The binder covered a patch where an exposed strand lies alongside a helix and a loop near the N terminus, a surface of mixed hydrophobic and charged side chains. The target was a dinitrogenase iron-molybdenum cofactor biosynthesis domain-containing protein from Spirochaetaceae, and the binder was a nanobody, numbered here sequentially along its chain. All structures and binding effects came from computation rather than experiment.

Target: MIIGIPVKEKGADPLIDERFGRCNYFCIIDDKEQITFLENSAKDQASGAGGQSVKLLADEDVDTIISPHIGPKAMDAIKLLNINVFSLGDSITVTQALKNIKAGKLELVDSEKKGLKRV

Starting nanobody: QVQLQESGGGLVQAGESLRLSCAASGGTSSINAMGWFRQAPGKEREFVASIILEVNLKYAMDFVKGRFTISRDNSKNTLYLQMNSLKPEDTAVYYCAAQESTEGFDNKERYKYWGQGTQVTVSS

The predicted pose of the binder on its target:
């Protein structure tokens, strides 16, 4: 599992940015649980920042996104690339988000692939 | 009390590798983050790398990225720093540190427990 998280700044435990396509950086946690940072070159685009941000993450082999909000164009790209998206819940830092996803406390957002299941 | 003991320092030539170890003992169940700091002569102690133990999340500063790898032995309460491609500017006393929180794990003032340090000297 390679996780991408929008963050406000580089750092040891950065604050999560609510703006997926307009964040300054993505925090990437690799399959060895090492943090790297990817500068979001799409943040200043007039349009399509969300979709381009998804492409940037996919180029880094991200298969899982944790974000407070993701717009519909970004979600279209995410679905096309088979990336899982989890909602953030109450987490405000990268460490909190990682703890919660490992505990099974975050909800998967991609409803089309799973459908709306009752019971 | 939590006790930390570093080992593995020494004198090496530029381009060589060293592996530092930090053995943790005592009431270690309260420790949530561990890290490595270093202090060169005449400079302040600076953060190098850390690990958040519960989630095994690892972070290293850009100046050592790709050269240094932090890790731990899950069964032995031992923290490691593998240092590859050493440069003269890496010469310092290296300190193992531990804290009960995960906040500010790159901030030396958040770390409550410290080892005595191990000298690493890299000659050109």
């Amino acid at each position: 599992m390679i996780i991408g998280i929008p963050v406000k700044e580089k750092g040891a435990d950065p604050l999560i940015d609510e703006r997926f396509g307009r964040c300054n950086y993505f925090c990437i946690i690799d399959d060895k649980e090492q943090i790297t940072f990817l500068e979001n070159s799409a943040k200043d685009q007039a349009s399509g920042a969300g979709g381009q941000s998804v492409k940037l993450l996919a180029d880094e082999d991200v298969d899982t996104i944790i974000s407070p909000h993701i717009g519909p164009k970004a979600m279209d790209a995410i679905k096309l690339l088979n990336i899982n998206v989890f909602s953030l819940g109450d987490s405000i830092t990268v460490t909190q988000a990682l703890k919660n996803i490992k505990a099974g406390k975050l909800e998967l957002v991609d409803s089309e692939k799973k459908g709306l299941k009752r019971v | 009390q939590v006790q930390l003991q570093e080992s593995g320092g020494g004198l090496v030539q530029a381009g060589e590798s060293l592996r530092l170890s930090c053995a943790a003992s005592g009431g270690t169940s309260s420790i949530n983050a561990m890290g490595w700091f270093r202090q060169a002569p005449g400079k302040e102690r600076e953060f190098v790398a850390s690990i958040i133990l519960e989630v095994n999340l690892k972070y290293a500063m850009d100046f050592v990225k790709g050269r240094f790898t932090i890790s731990r032995d899950n069964s032995k309460n031992t923290l490691y720093l593998q240092m590859n491609s050493l440069k003269p500017e890496d010469t310092a006393v290296y300190y193992c540190a531990a804290q009960e929180s995960t906040e500010g794990f790159d901030n030396k003032e958040r770390y409550k427990y410290w080892g005595q340090g191990t000298q690493v000297t890299v000659s050109s």

At the outset, the nanobody's CDR2 ran along the target strand at E33 to I35 and reached both helix and loop, while CDR3 met the target loop at A12 and D13. Each step was made on the baseline, the best design up to that point, and compared with it.

Introduced into the starting design, F105R produced a large gain in predicted binding. In CDR3, the phenylalanine had rested against target A12 and D13. Arginine stayed against A12 and added hydrogen bonds to its backbone and to target T95, suggesting that this polar spot suited a long hydrogen bond donor. The mutation entered the baseline.

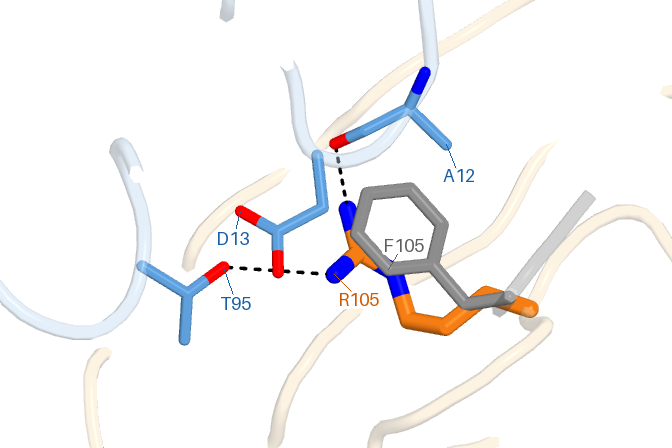
F105R beside target A12, D13 and T95, with the old side chain gray, the new one orange and target residues blue. Here and below, any dashes link polar atoms that lie close in one sampled model; the text goes by what most predictions agree on, which may be fewer bonds.

Relative to the baseline, E54V+L57P greatly weakened the modelled association and was dropped. In CDR2, E54 had formed a salt bridge with target K99, and L57 had nestled among target I29, I35 and L98. The variant could not be placed reliably. Lost charge pairing or a backbone distorted by proline could each have contributed.

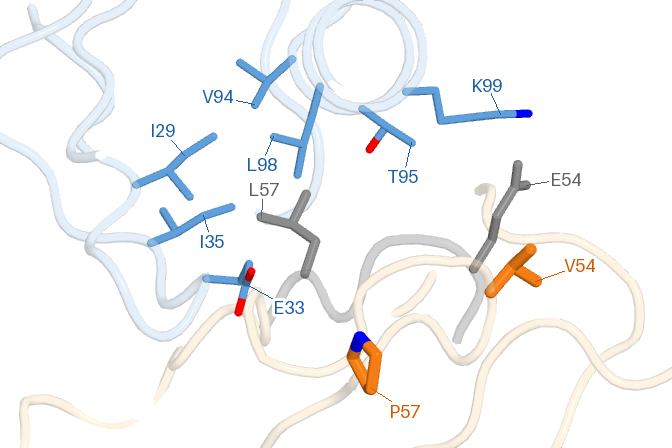
E54V+L57P laid onto the earlier design's pose, with target I29, I35, L98 and K99.

The model suggested that E54D+L57F severely hindered recognition of the target, so the baseline stood. The shorter aspartate lost the bridge to target K99. Phenylalanine kept target I29 and L98 but exchanged I35 for E33 and K102, while binder V55 lost touch with L98. The ring may have fitted poorly, though the mutations' effects were not separated.

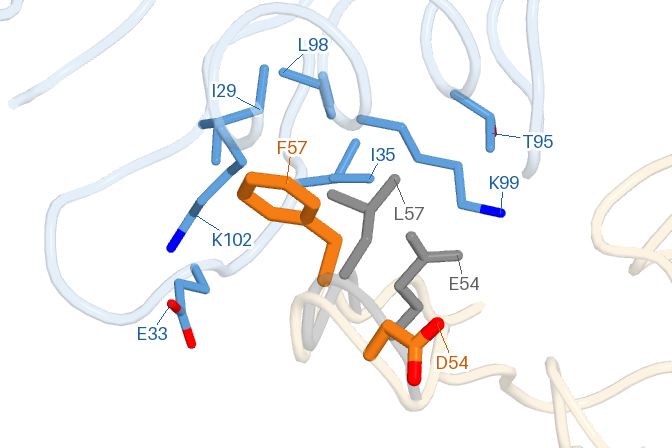
E54D+L57F among target I29, E33, I35, L98, K99 and K102.

Applied to the baseline, Y59H+R105L produced a loss in predicted binding and was set aside. Y59, in CDR2, had lain against target G11, A12, I35 and F37, and histidine no longer reached F37. Leucine at binder 105 still touched target A12 but could not supply arginine's hydrogen bonds. Either loss might account for the result.

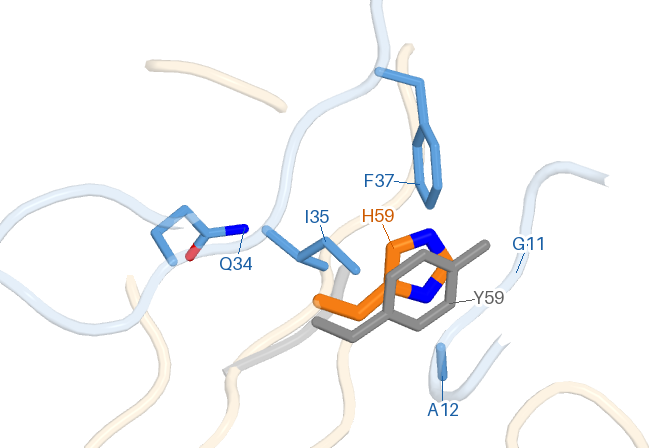
Y59H beside target G11, A12, I35 and F37.

Compared with the baseline, L57Y sharply weakened the computed association and was not kept. No dependable pose emerged to show the new contacts. As the only mutation in this step, it suggested that the hydrophobic site formed by target I29, I35 and L98 had little tolerance for a bulkier ring with a polar tip.

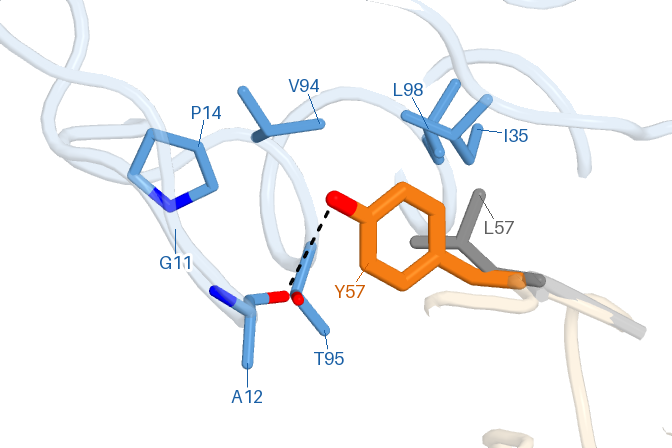
L57Y with target G11, A12, I35, V94, T95 and L98.

The model indicated that V55I enhanced recognition, and it joined F105R in the baseline. This CDR2 valine had touched L98, K99 and K102 on the target helix. Isoleucine retained only the lysines, and binder E54 lost its salt bridge to target K99. The contacts did not explain the gain.

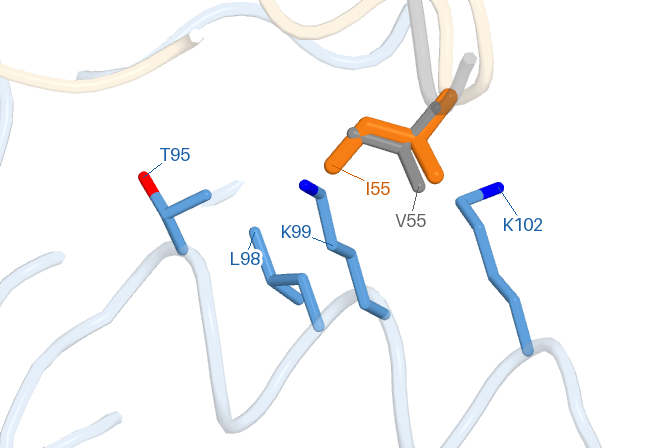
V55I beside target T95, L98, K99 and K102.

Introduced into this baseline, Y59D caused a large loss in predicted binding and was discarded. The model found no trustworthy placement for the variant. A short, charged side chain was probably a poor substitute for the broad ring that had covered target G11, A12, I35 and F37.

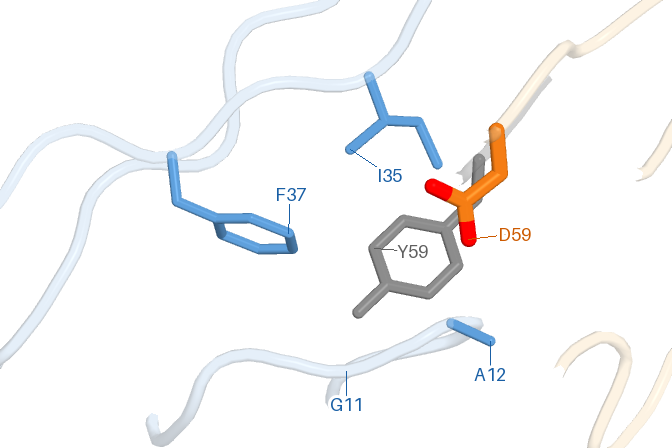
Y59D with target G11, A12, I35 and F37.

Relative to the baseline, I55E+R105W greatly weakened the predicted association and went no further. The pose was uncertain. Glutamate put a charge where isoleucine had leaned on target K99 and K102, and tryptophan replaced the arginine bonded to target A12 and T95. Any attraction between the new acid and those lysines was apparently too little to rescue the pair.

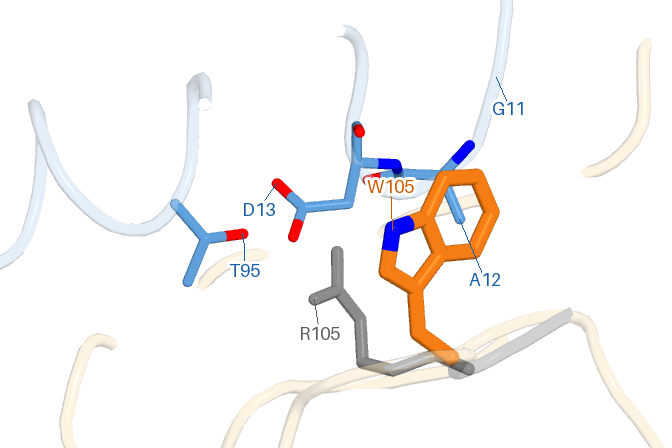
R105W laid onto the earlier design's pose, with target G11, A12, D13 and T95.

The model suggested that N56L+T102A hindered recognition, leaving the baseline unchanged. N56 in CDR2 had hydrogen bonded to target E33, which leucine only grazed. T102 in CDR3 had hydrogen bonded to target K99, whereas alanine made no lasting contact. Binder E54 regained its salt bridge, but the lost hydrogen bonds plausibly outweighed it.

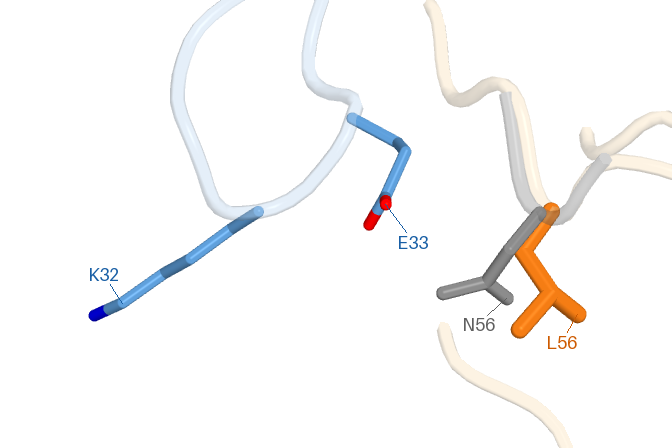
N56L beside target K32 and E33.

Added to the baseline, L57F+D106N produced a large loss in computed binding and was rejected. D106 in CDR3 had touched target A12, but the variant's pose was too uncertain to read. Given the earlier result with tyrosine alone, the ring at binder 57 was the likelier cause, although removing the charge at 106 may also have mattered.

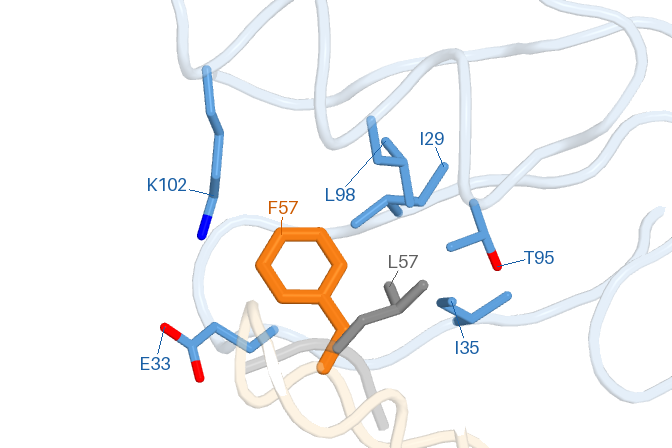
L57F with target I29, E33, I35, T95, L98 and K102.

Against the baseline, Y59V sharply weakened the modelled association and was dropped. Again no reliable pose was found. Valine is hydrophobic but probably too short to span the target surface from G11 and A12 to I35 and F37, so being nonpolar did not appear sufficient here.

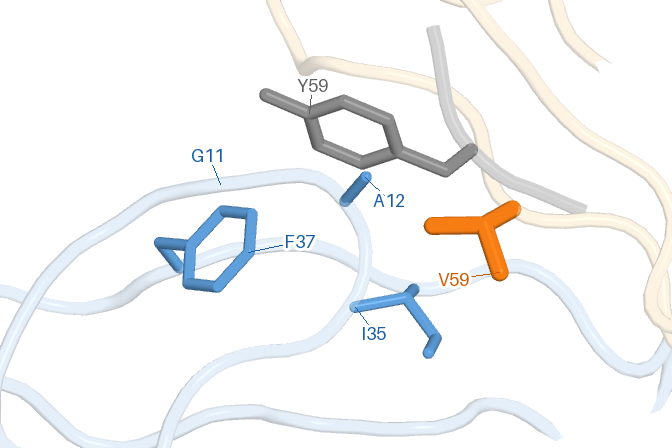
Y59V with target G11, A12, I35 and F37.

In the model, Q99R+R105F severely hindered recognition, and neither mutation was kept. Binder position 99, in CDR3, made no persistent contact as either residue. The restored phenylalanine at 105 lost the hydrogen bonds to target A12 and T95 and lay against E9 instead. Contacts gained in CDR2, including a salt bridge from binder K58 to target E33, did not compensate. This agreed with the first step, though Q99R may have contributed.

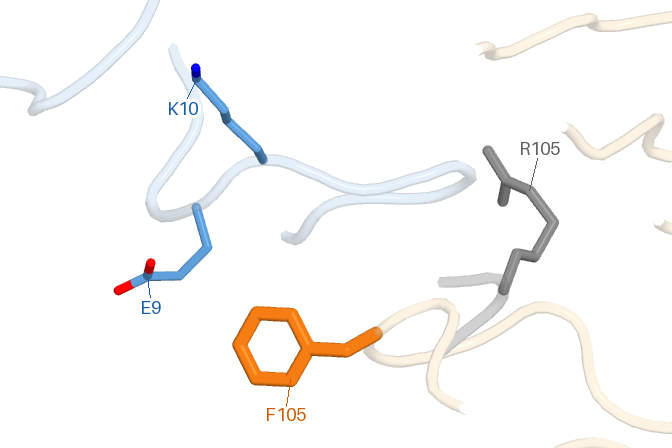
R105F with the old binder laid onto the new pose, beside target E9 and K10.

Introduced into the baseline, I52V+T102Y produced a gain in predicted binding, and both were carried forward. Valine in CDR2 preserved isoleucine's contact with target T95. Tyrosine in CDR3 traded threonine's hydrogen bond to target K99 for packing against T95 and K99. Binder E54 recovered its salt bridge, and binder I55 and L57 reached target L98 and T95, respectively. Fuller coverage of the helix may explain the gain, but neither mutation was tested alone.

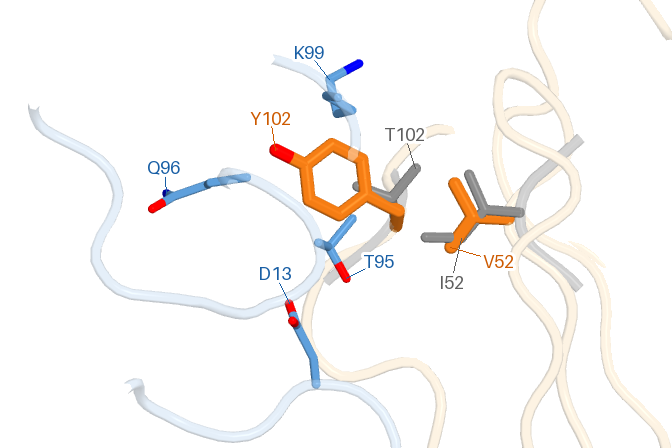
I52V+T102Y beside target D13, T95, Q96 and K99.

Relative to the new baseline, Y59F greatly weakened the predicted association and was set aside. Phenylalanine touched target G11, A12, I35 and F37 just as tyrosine had, so the contacts offered no explanation. The hydroxyl appeared to matter, although no hydrogen bond from it to the target was seen.

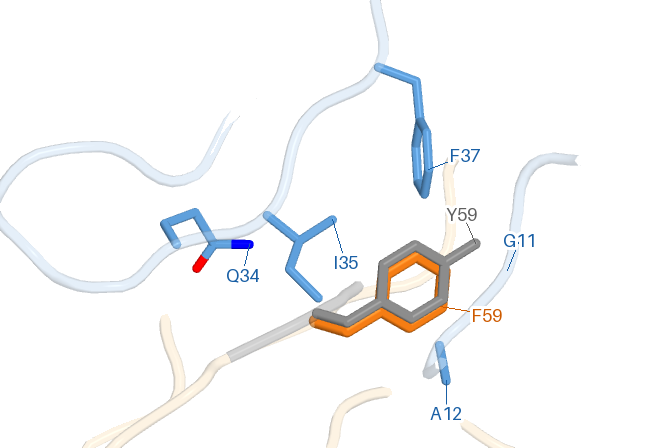
Y59F beside target G11, A12, Q34, I35 and F37.

The model suggested that K58L hindered recognition, so lysine stayed. Leucine at this CDR2 position kept the backbone pairing with target E33 and I35 and lay against E33 and Q34, but lost the hydrogen bond to the backbone of target K32. Binder N56 also lost its bond to E33, and binder I55 and L57 gave up their newly gained helix contacts. Lysine's polar tip may have helped seat the whole segment.

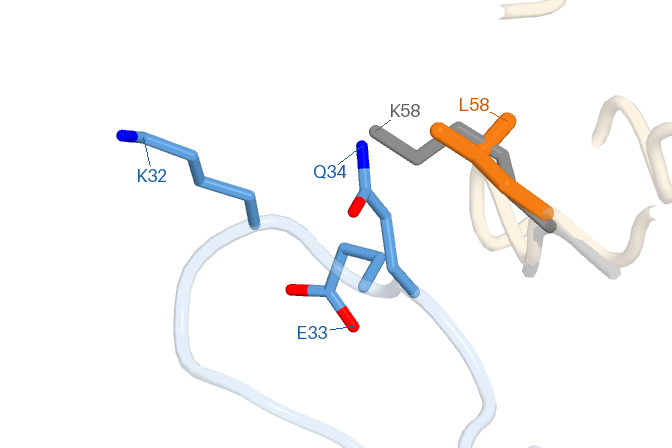
K58L beside target K32, E33 and Q34.

The best design overall carried I52V+V55I+T102Y+F105R. Its predicted binding was far better than that of the starting nanobody, and its interface was modelled with confidence.

Final nanobody: QVQLQESGGGLVQAGESLRLSCAASGGTSSINAMGWFRQAPGKEREFVASIVLEINLKYAMDFVKGRFTISRDNSKNTLYLQMNSLKPEDTAVYYCAAQESYEGRDNKERYKYWGQGTQVTVSS

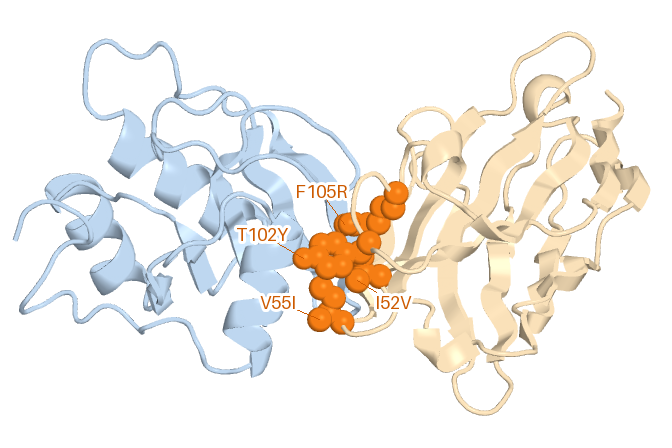
The final complex, with the target pale blue, the binder pale orange and side chains that differ from the start as orange spheres.

The predictions favored a binder whose CDR2 paired with the target strand through the backbone of K58, flanked by leucine at 57 against target I29, I35 and L98, and tyrosine at 59 over target G11, A12, I35 and F37. Polar side chains accompanied this core, with binder N56 bonded to target E33, K58 to the backbone of target K32, and framework D62 to target K10. At binder 105 they favored arginine, which linked target A12 and T95 and, in the final complex, formed a salt bridge with D13. Along the helix they favored isoleucine at binder 55 and the combination of V52 and Y102, with E54 paired to target K99.

The predictions argued against aromatic rings at binder 57, leucine at 58, and replacing Y59, even with phenylalanine. Proline at binder 57, hydrophobic replacements for R105, and removal of the hydrogen bonding side chains at 56 and 102 also fared poorly, though those steps each involved paired mutations.